Mutational analysis of a minibinder against a DinB-like protein

The target is a DinB-like domain-containing protein from Fictibacillus, and the chain used here may represent one domain of it.

Target sequence: MEEGLSLYQDILLKQLAAFRHNTLSVVEGVTEEMADIVPEGFNNNIRWQLGHIYLDQYDWLYHKINEDSPVPKHYRELFGYGTRPSDWKLSPPTLDELKNRLADQVDHIKEHFGRRLDEELESPAELGMNTFAEILPRTFYHEGMHTGHIIALKKAMNAEQHASL

The starting design, a 67-residue minibinder: GLYLSAEDAEVLRQYFKKGAPEYAMFAQDHMEVAMNDEEIAEIVLAMARESGSPELLRAVEEFFRRK

The predicted pose of the binder on its target:
């Protein structure tokens, strides 16, 4: 147990790491070519999903404080709300870059926010969330939803490959 | 078929932030799903109906009617 953390805060940080590990496990074996497939009936692909999980995690943590987000500025044009691969005007990052950023993001959050979890935001976030500890469960929900979409994309890709053979 | 641009998504997000702010982030989440735009529209309309805001429902219904 790290000095200065309650058992509750320690569990939140363990959940952050565990849920991100699951996300990275779900994309094990996905190739660059697979990541770019937008199956029929879908609006996006696995590459977009990973970039969006990364972007949204920092957006939630940084949107109510006066600090600069680590998110690369071009990531918003690629993975921001309302974007989709068919509209991309910039080359997206590689899967290796996305996986590395997703893994490093856990370390960044632990280092930068790990002793600040009960710190009050400068103004309340959505639903009256007022601390980083209250924001984190929202981001867990969001990541879980998108991991489910990644699984659906994988199933759809397999169905298309089988039909084309 | 139905196409929801980034601008359309932002308009709908703003409708929810005004009419049902407690649920705006979930409407946003649904517009991020991997599904097609017609299925997204069905979910967004259902959320507007269940929000309890007649103004939001009318705005969202009118938005999709004009598409």

The site on the target combines helices and loops. The helices present a group of histidines (H52, H142, H146 and H149) together with W60, D87, R138, Y141 and M145, while the loops contribute G41 to N44, Y81, G82, R84 and L127. All structures and outcomes described here come from computation, and none was measured experimentally. Each trial mutates the parent sequence, meaning the best binder design up to that point, and is compared with it.

Trial 1 introduces R13V, Y15L, H30Q and M35R. In the starting binder, R13 rests against target Y81, the backbone of loop residue M35 hydrogen-bonds to target N43, and Y15 and H30 make no lasting contact. The mutant is predicted to bind more readily and becomes the parent sequence. V13 still meets Y81, while R35 lies against target F42 and pairs backbone to backbone with N43. Binder N36 gains a hydrogen bond to the backbone of target G41, although binder A9 and E32 lose backbone bonds to target Y81 and N44, respectively, and binder F26 leaves target Y141. A better fit between the loops may explain the gain, but no mutation is isolated.

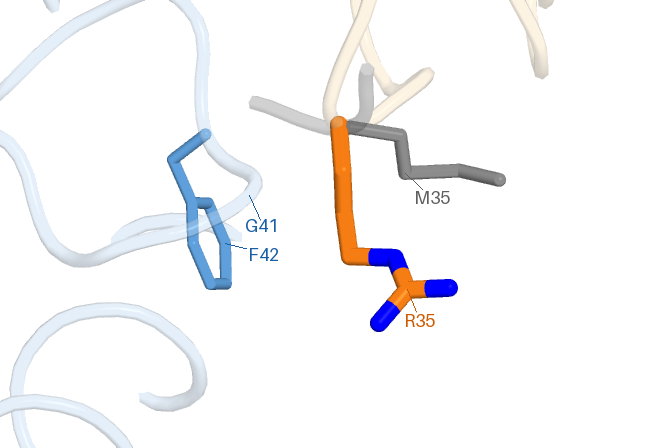
M35R beside target G41 and F42, with the old side chain in gray, the new one in orange and target residues in blue. Throughout, dashed lines are the polar contacts of just the one model drawn; the text goes by what most predictions agree on, which may be fewer bonds.

Trial 2 combines A6Y, V13L, Q28W and D29V. In the parent, A6 contacts target G82, V13 and Q28 contact target Y81, and D29 forms a salt bridge with target R138 while touching M145. This set is predicted to underperform the parent by a wide margin, and the binder can no longer be placed reliably. Valine cannot supply the salt bridge, and the larger side chains may crowd the Y81 loop.

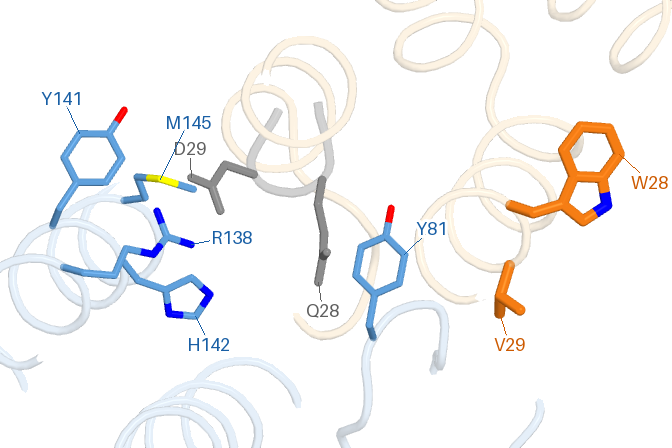
D29V and Q28W overlaid on the earlier pose, with target Y81, R138, Y141, H142 and M145.

Trial 3 makes L4H and E32M. The L4 backbone hydrogen-bonds to target R84. E32, in the second helix, hydrogen-bonds to target H52, H142 and H146 and lies against H52 and Y81. With these mutations the design ranks far below the parent in predicted binding, and its orientation is uncertain. Methionine has a similar reach to glutamate but no carboxylate, so it probably leaves the histidines without a good partner.

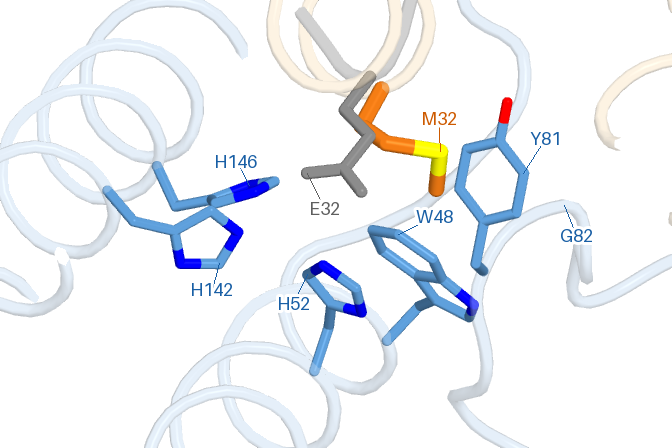
E32M among target W48, H52, Y81, G82, H142 and H146.

Trial 4 pairs L4Y with D29I, changing the backbone partner of target R84 and the salt-bridge partner of target R138. The pair greatly weakens predicted binding and yields no dependable model of the complex. As in trial 2, a branched hydrocarbon replaces the aspartate, which suggests that R138 needs an opposing charge, although neither trial changes position 29 alone.

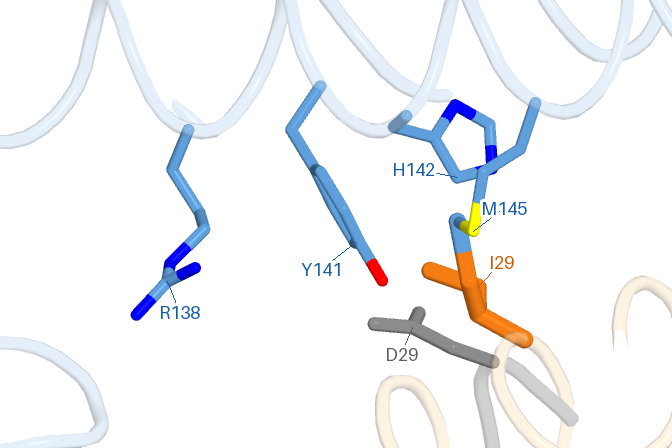
D29I near target R138, Y141, H142 and M145.

Trial 5 introduces E32Y and V33N. E32 engages the target histidines, and its neighbor V33 sits against target M145 with a backbone hydrogen bond to H149. The mutations leave the modelled hold on the target much looser, with no well-defined arrangement. Tyrosine may be too bulky for the space among the histidines, and polar asparagine is a less natural partner for methionine than valine is.

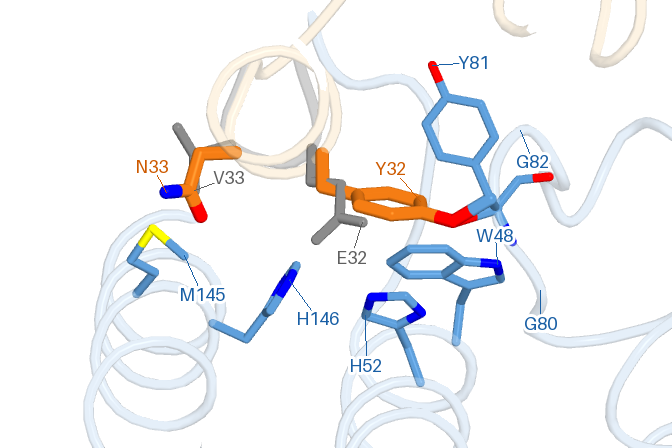
E32Y and V33N with target W48, H52, Y81, M145 and H146.

Trial 6 makes V13R and Y23N. V13 in the first helix contacts target Y81, whereas Y23 in the second has no persistent target partner. When both enter the parent, predicted binding improves, and they are carried forward. The restored R13 lies against Y81, and N23 stays out of contact. Binder A9 recovers its backbone bond to Y81, binder F26 settles against target L127, and binder A6 draws away from target G82. The long arginine side chain may seat the first helix better on Y81, though Y23N could contribute indirectly.

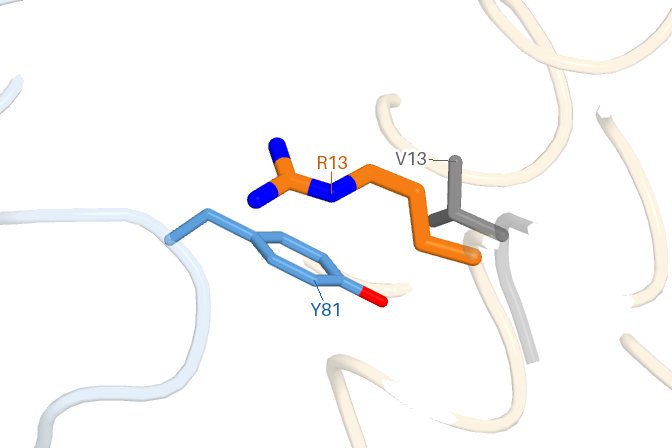
V13R beside target Y81.

Trial 7 combines L4F, F26L, E32R and I40V. L4 bonds through its backbone to target R84, F26 contacts target L127, E32 holds the histidines, and I40 in the third helix only grazes target N43. The binder is now expected to bind far less readily, and its position cannot be established. Replacing the carboxylate with a longer, positive side chain is a likely cause, but the other mutations may share responsibility.

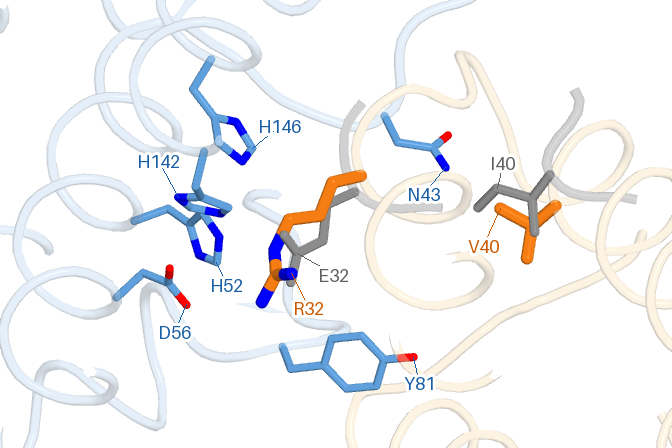
E32R and I40V with target N43, H52, D56, Y81, H142 and H146.

Trial 8 introduces R13D, E22R, E32L and D37G. R13 contacts target Y81, E22 brushes target L127, and E32 bonds to the histidines. D37, in the third helix, hydrogen-bonds to target N43 and forms a salt bridge with target R84. The variant falls far short of the parent in the calculations and has no trustworthy placement. The simultaneous loss of the carboxylates at 32 and 37 offers a plausible explanation.

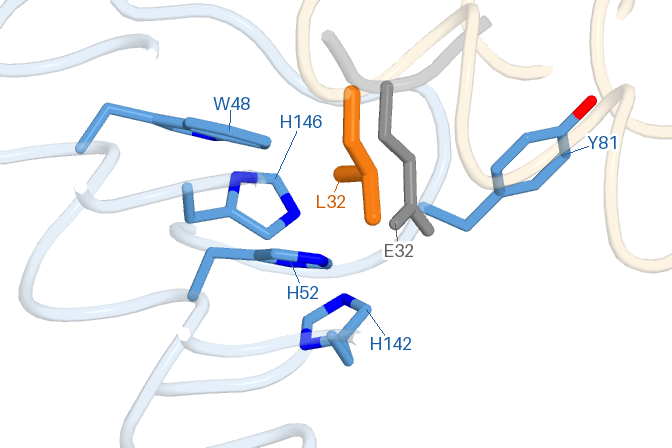
E32L overlaid on the earlier pose, with target W48, H52, Y81, H142 and H146.

Trial 9 applies only E22R and E32L, altering the marginal contact with target L127 and the bonds to the histidines. The design again ranks far below the parent as a predicted binder, with no settled binding geometry. These mutations are therefore damaging even with R13 and D37 intact. E32L is the likelier cause, since the leucine side chain cannot form hydrogen bonds and E22 hardly reaches the target.

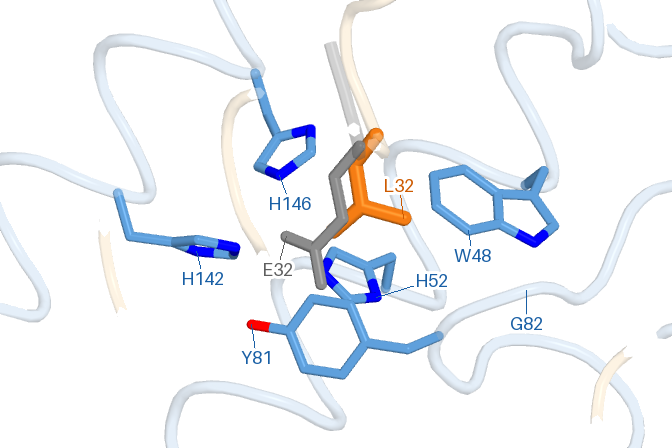
E32L among target W48, H52, Y81, G82, H142 and H146.

Trial 10 makes E10Y and Q28M. Both positions face target Y81, which E10 skims and Q28 contacts more fully. The mutations sharply weaken computed binding and leave the complex too uncertain for contacts to be assigned. The surroundings of Y81 may tolerate little added bulk or lost polarity, but the parent's contacts do not explain so large an effect.

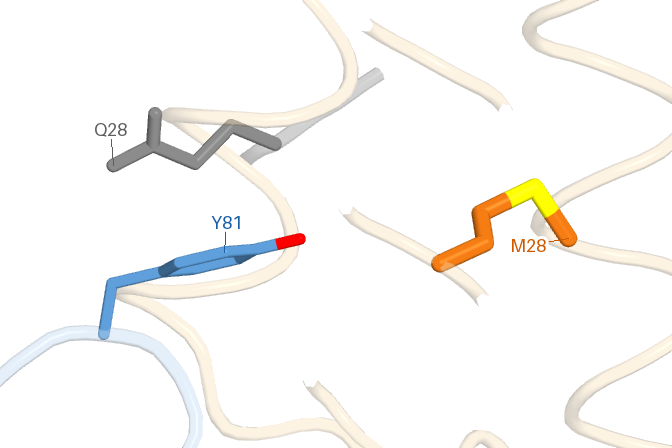
Q28M overlaid on the earlier pose, beside target Y81.

Trial 11 pairs R13F with D37E. R13 rests on target Y81, and D37 links target N43 and R84. The predicted hold on the target becomes much looser. E37 keeps both the hydrogen bond and the salt bridge, but F13 scarcely reaches Y81. Binder A9 loses its backbone bond to Y81, binder V33 loses a contact it makes with target H146 in this parent, and binder A6 returns to target G82. Poorer seating on Y81 may be responsible, or the longer glutamate may displace the binder while preserving its own bonds.

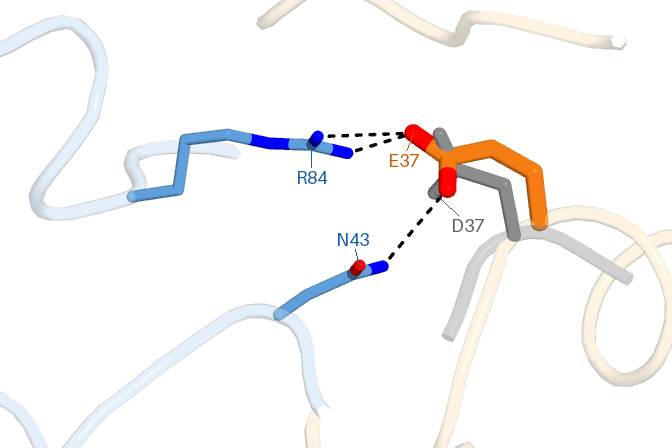
D37E with target N43 and R84.

Trial 12 combines A6N, E10V, R13V and V33M. A6 and E10 lightly touch target G82 and Y81, respectively, and R13 lies on Y81. V33 fits against target M145 and H146, with its backbone bonded to H149. When these mutations are introduced, predicted binding is greatly weakened and no reliable complex emerges. Valine at 13 was tolerated in trial 1, so crowding by M33 or the combined changes to the first helix seem likelier causes than R13V alone.

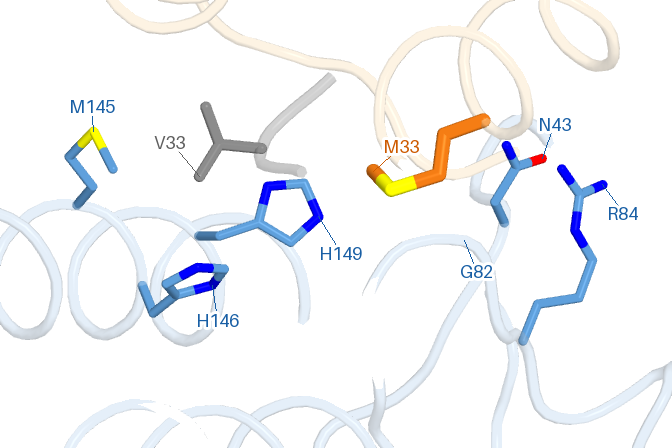
V33M overlaid on the earlier pose, with target N43, G82, R84, M145, H146 and H149.

Trial 13 introduces R13V and D37A, replacing a contact with target Y81 and the side chain that bonds to target N43 and R84. The mutant is predicted to bind far less readily, and its placement is unresolved. Alanine can make neither of the aspartate's side-chain interactions, which probably releases the third helix from the target loops. R13V may add to the loss.

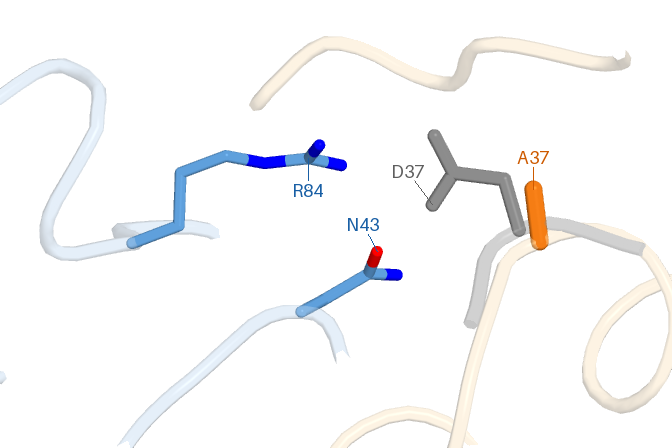
D37A with target N43 and R84.

Trial 14 makes L4K and D37F. Both original residues engage target R84, L4 through its backbone and D37 through its charge, and D37 also bonds to target N43. The pair is computed to underperform the parent severely, without a credible bound arrangement. Phenylalanine removes the negative charge beside R84, and lysine may add repulsion there.

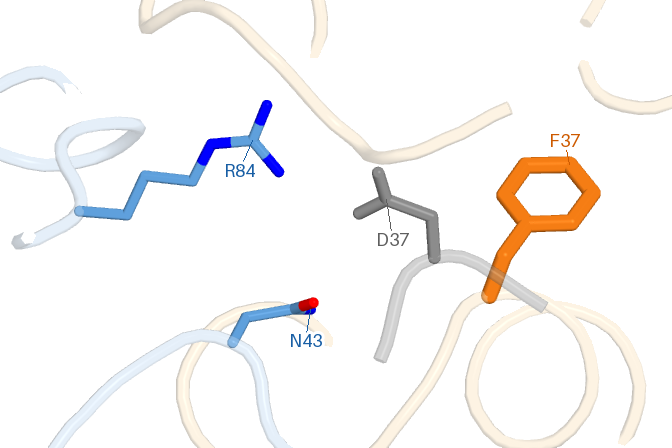
D37F with target N43 and R84.

Trial 15 pairs E32N with I43V. E32 bonds to target H52, H142 and H146, while binder I43 in the third helix makes no sustained target contact. The variant ranks far below the parent in predicted binding. N32 retains the hydrogen bond to H52 and the contact with target Y81 but no longer bonds to H142 or H146, and V43 remains out of contact. Polarity alone thus appears insufficient at position 32, where the length and charge of glutamate probably matter.

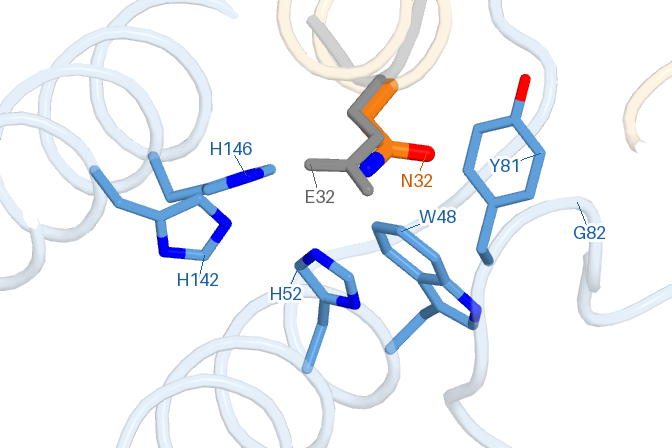
E32N among target W48, H52, Y81, G82, H142 and H146.

Trial 16 introduces Y3R and R35I, both in binder loops. Y3 hydrogen-bonds to target D87, and R35 lies against target F42 with its backbone paired to that of N43. The mutations weaken predicted binding. I35 preserves the contacts of R35, and R3 forms a salt bridge with D87 but also comes close to target R84. Repulsion between these arginines may outweigh the new bridge, although a cost from R35I cannot be excluded.

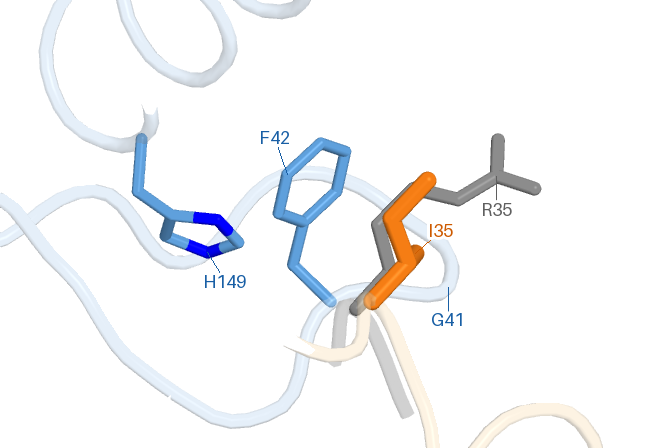
R35I near target G41, F42 and H149.

Trial 17 makes G19Y in the first helix and I43V in the third, at positions that have no regular contact with the target. The modelled hold on the target becomes tighter, and this variant becomes the parent sequence. Neither new residue engages the target, and binder V33 loses its contact with target H146, so the contacts do not explain the gain. Replacing a flexible glycine may stabilize the helix. The tolerance of I43V here also points to E32N as the main liability in trial 15.

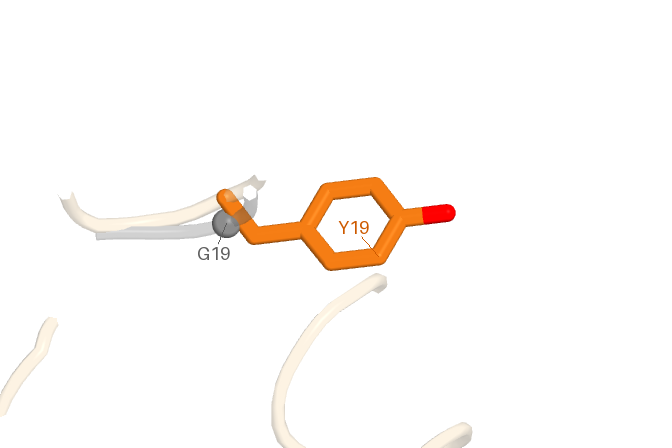
G19Y, with no target residue near enough to be drawn.

Trial 18 combines E32K and V33F. E32 bonds to target H52, H142 and H146, and V33 contacts target M145 and bonds through its backbone to H149. When the pair is introduced, predicted binding is greatly weakened. K32 keeps the bonds to H52 and H142 and gains a salt bridge with target D56, but it loses H146 and approaches the positive target R138. F33 still meets M145 but lacks the bond to H149. The lost bonds and charge repulsion probably cost more than the salt bridge returns.

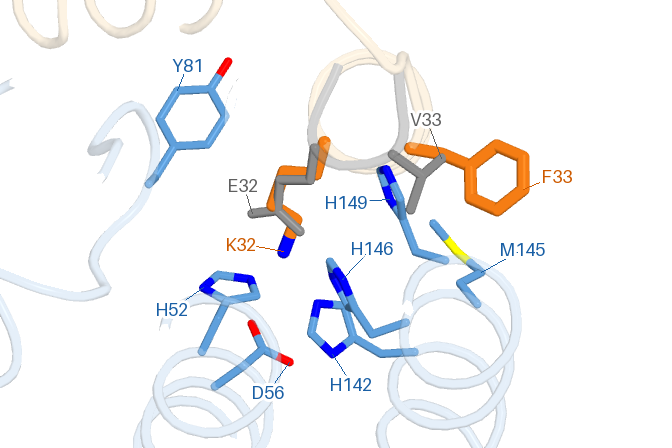
E32K and V33F with target H52, D56, Y81, H142, M145, H146 and H149.

The best design overall is that of trial 17, which carries Y15L, G19Y, Y23N, H30Q, M35R and I43V, with position 13 back to its original arginine. It ranks far above the starting design in predicted binding, and its interface is modelled with confidence.

Final sequence: GLYLSAEDAEVLRQLFKKYAPENAMFAQDQMEVARNDEEIAEVVLAMARESGSPELLRAVEEFFRRK

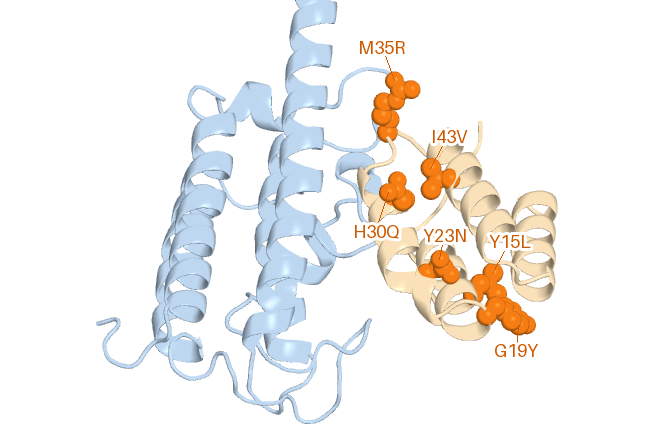
The final complex, with the target in pale blue, the binder in pale orange and the side chains that differ from the start as orange spheres.

The predictions favor a binder that presents well-placed acidic side chains to this target. The clearest case is glutamate at 32, facing target H52, H142 and H146, since every variant with a hydrophobic, aromatic, basic or shorter polar replacement fares far worse. Aspartate is favored at 29, opposite target R138, and at 37, opposite target N43 and R84. These preferences are inferred from mutations made in combination.

Around those anchors, the models favor binder A9, R13, Q28 and M31 against target Y81, hydrophobic M25 and F26 against target L127, and a compact valine at 33 against target M145. In the binder loops, they favor R35 and N36 along target G41 to N43, and a neutral hydrogen-bonding tyrosine at 3 for target D87. They disfavor removing the acidic anchors, adding bulk at 28 or 33, and placing positive charge near target R84 or R138. Every predicted improvement retains the anchors and includes mutations outside the interface, which makes such positions reasonable places to seek further gains.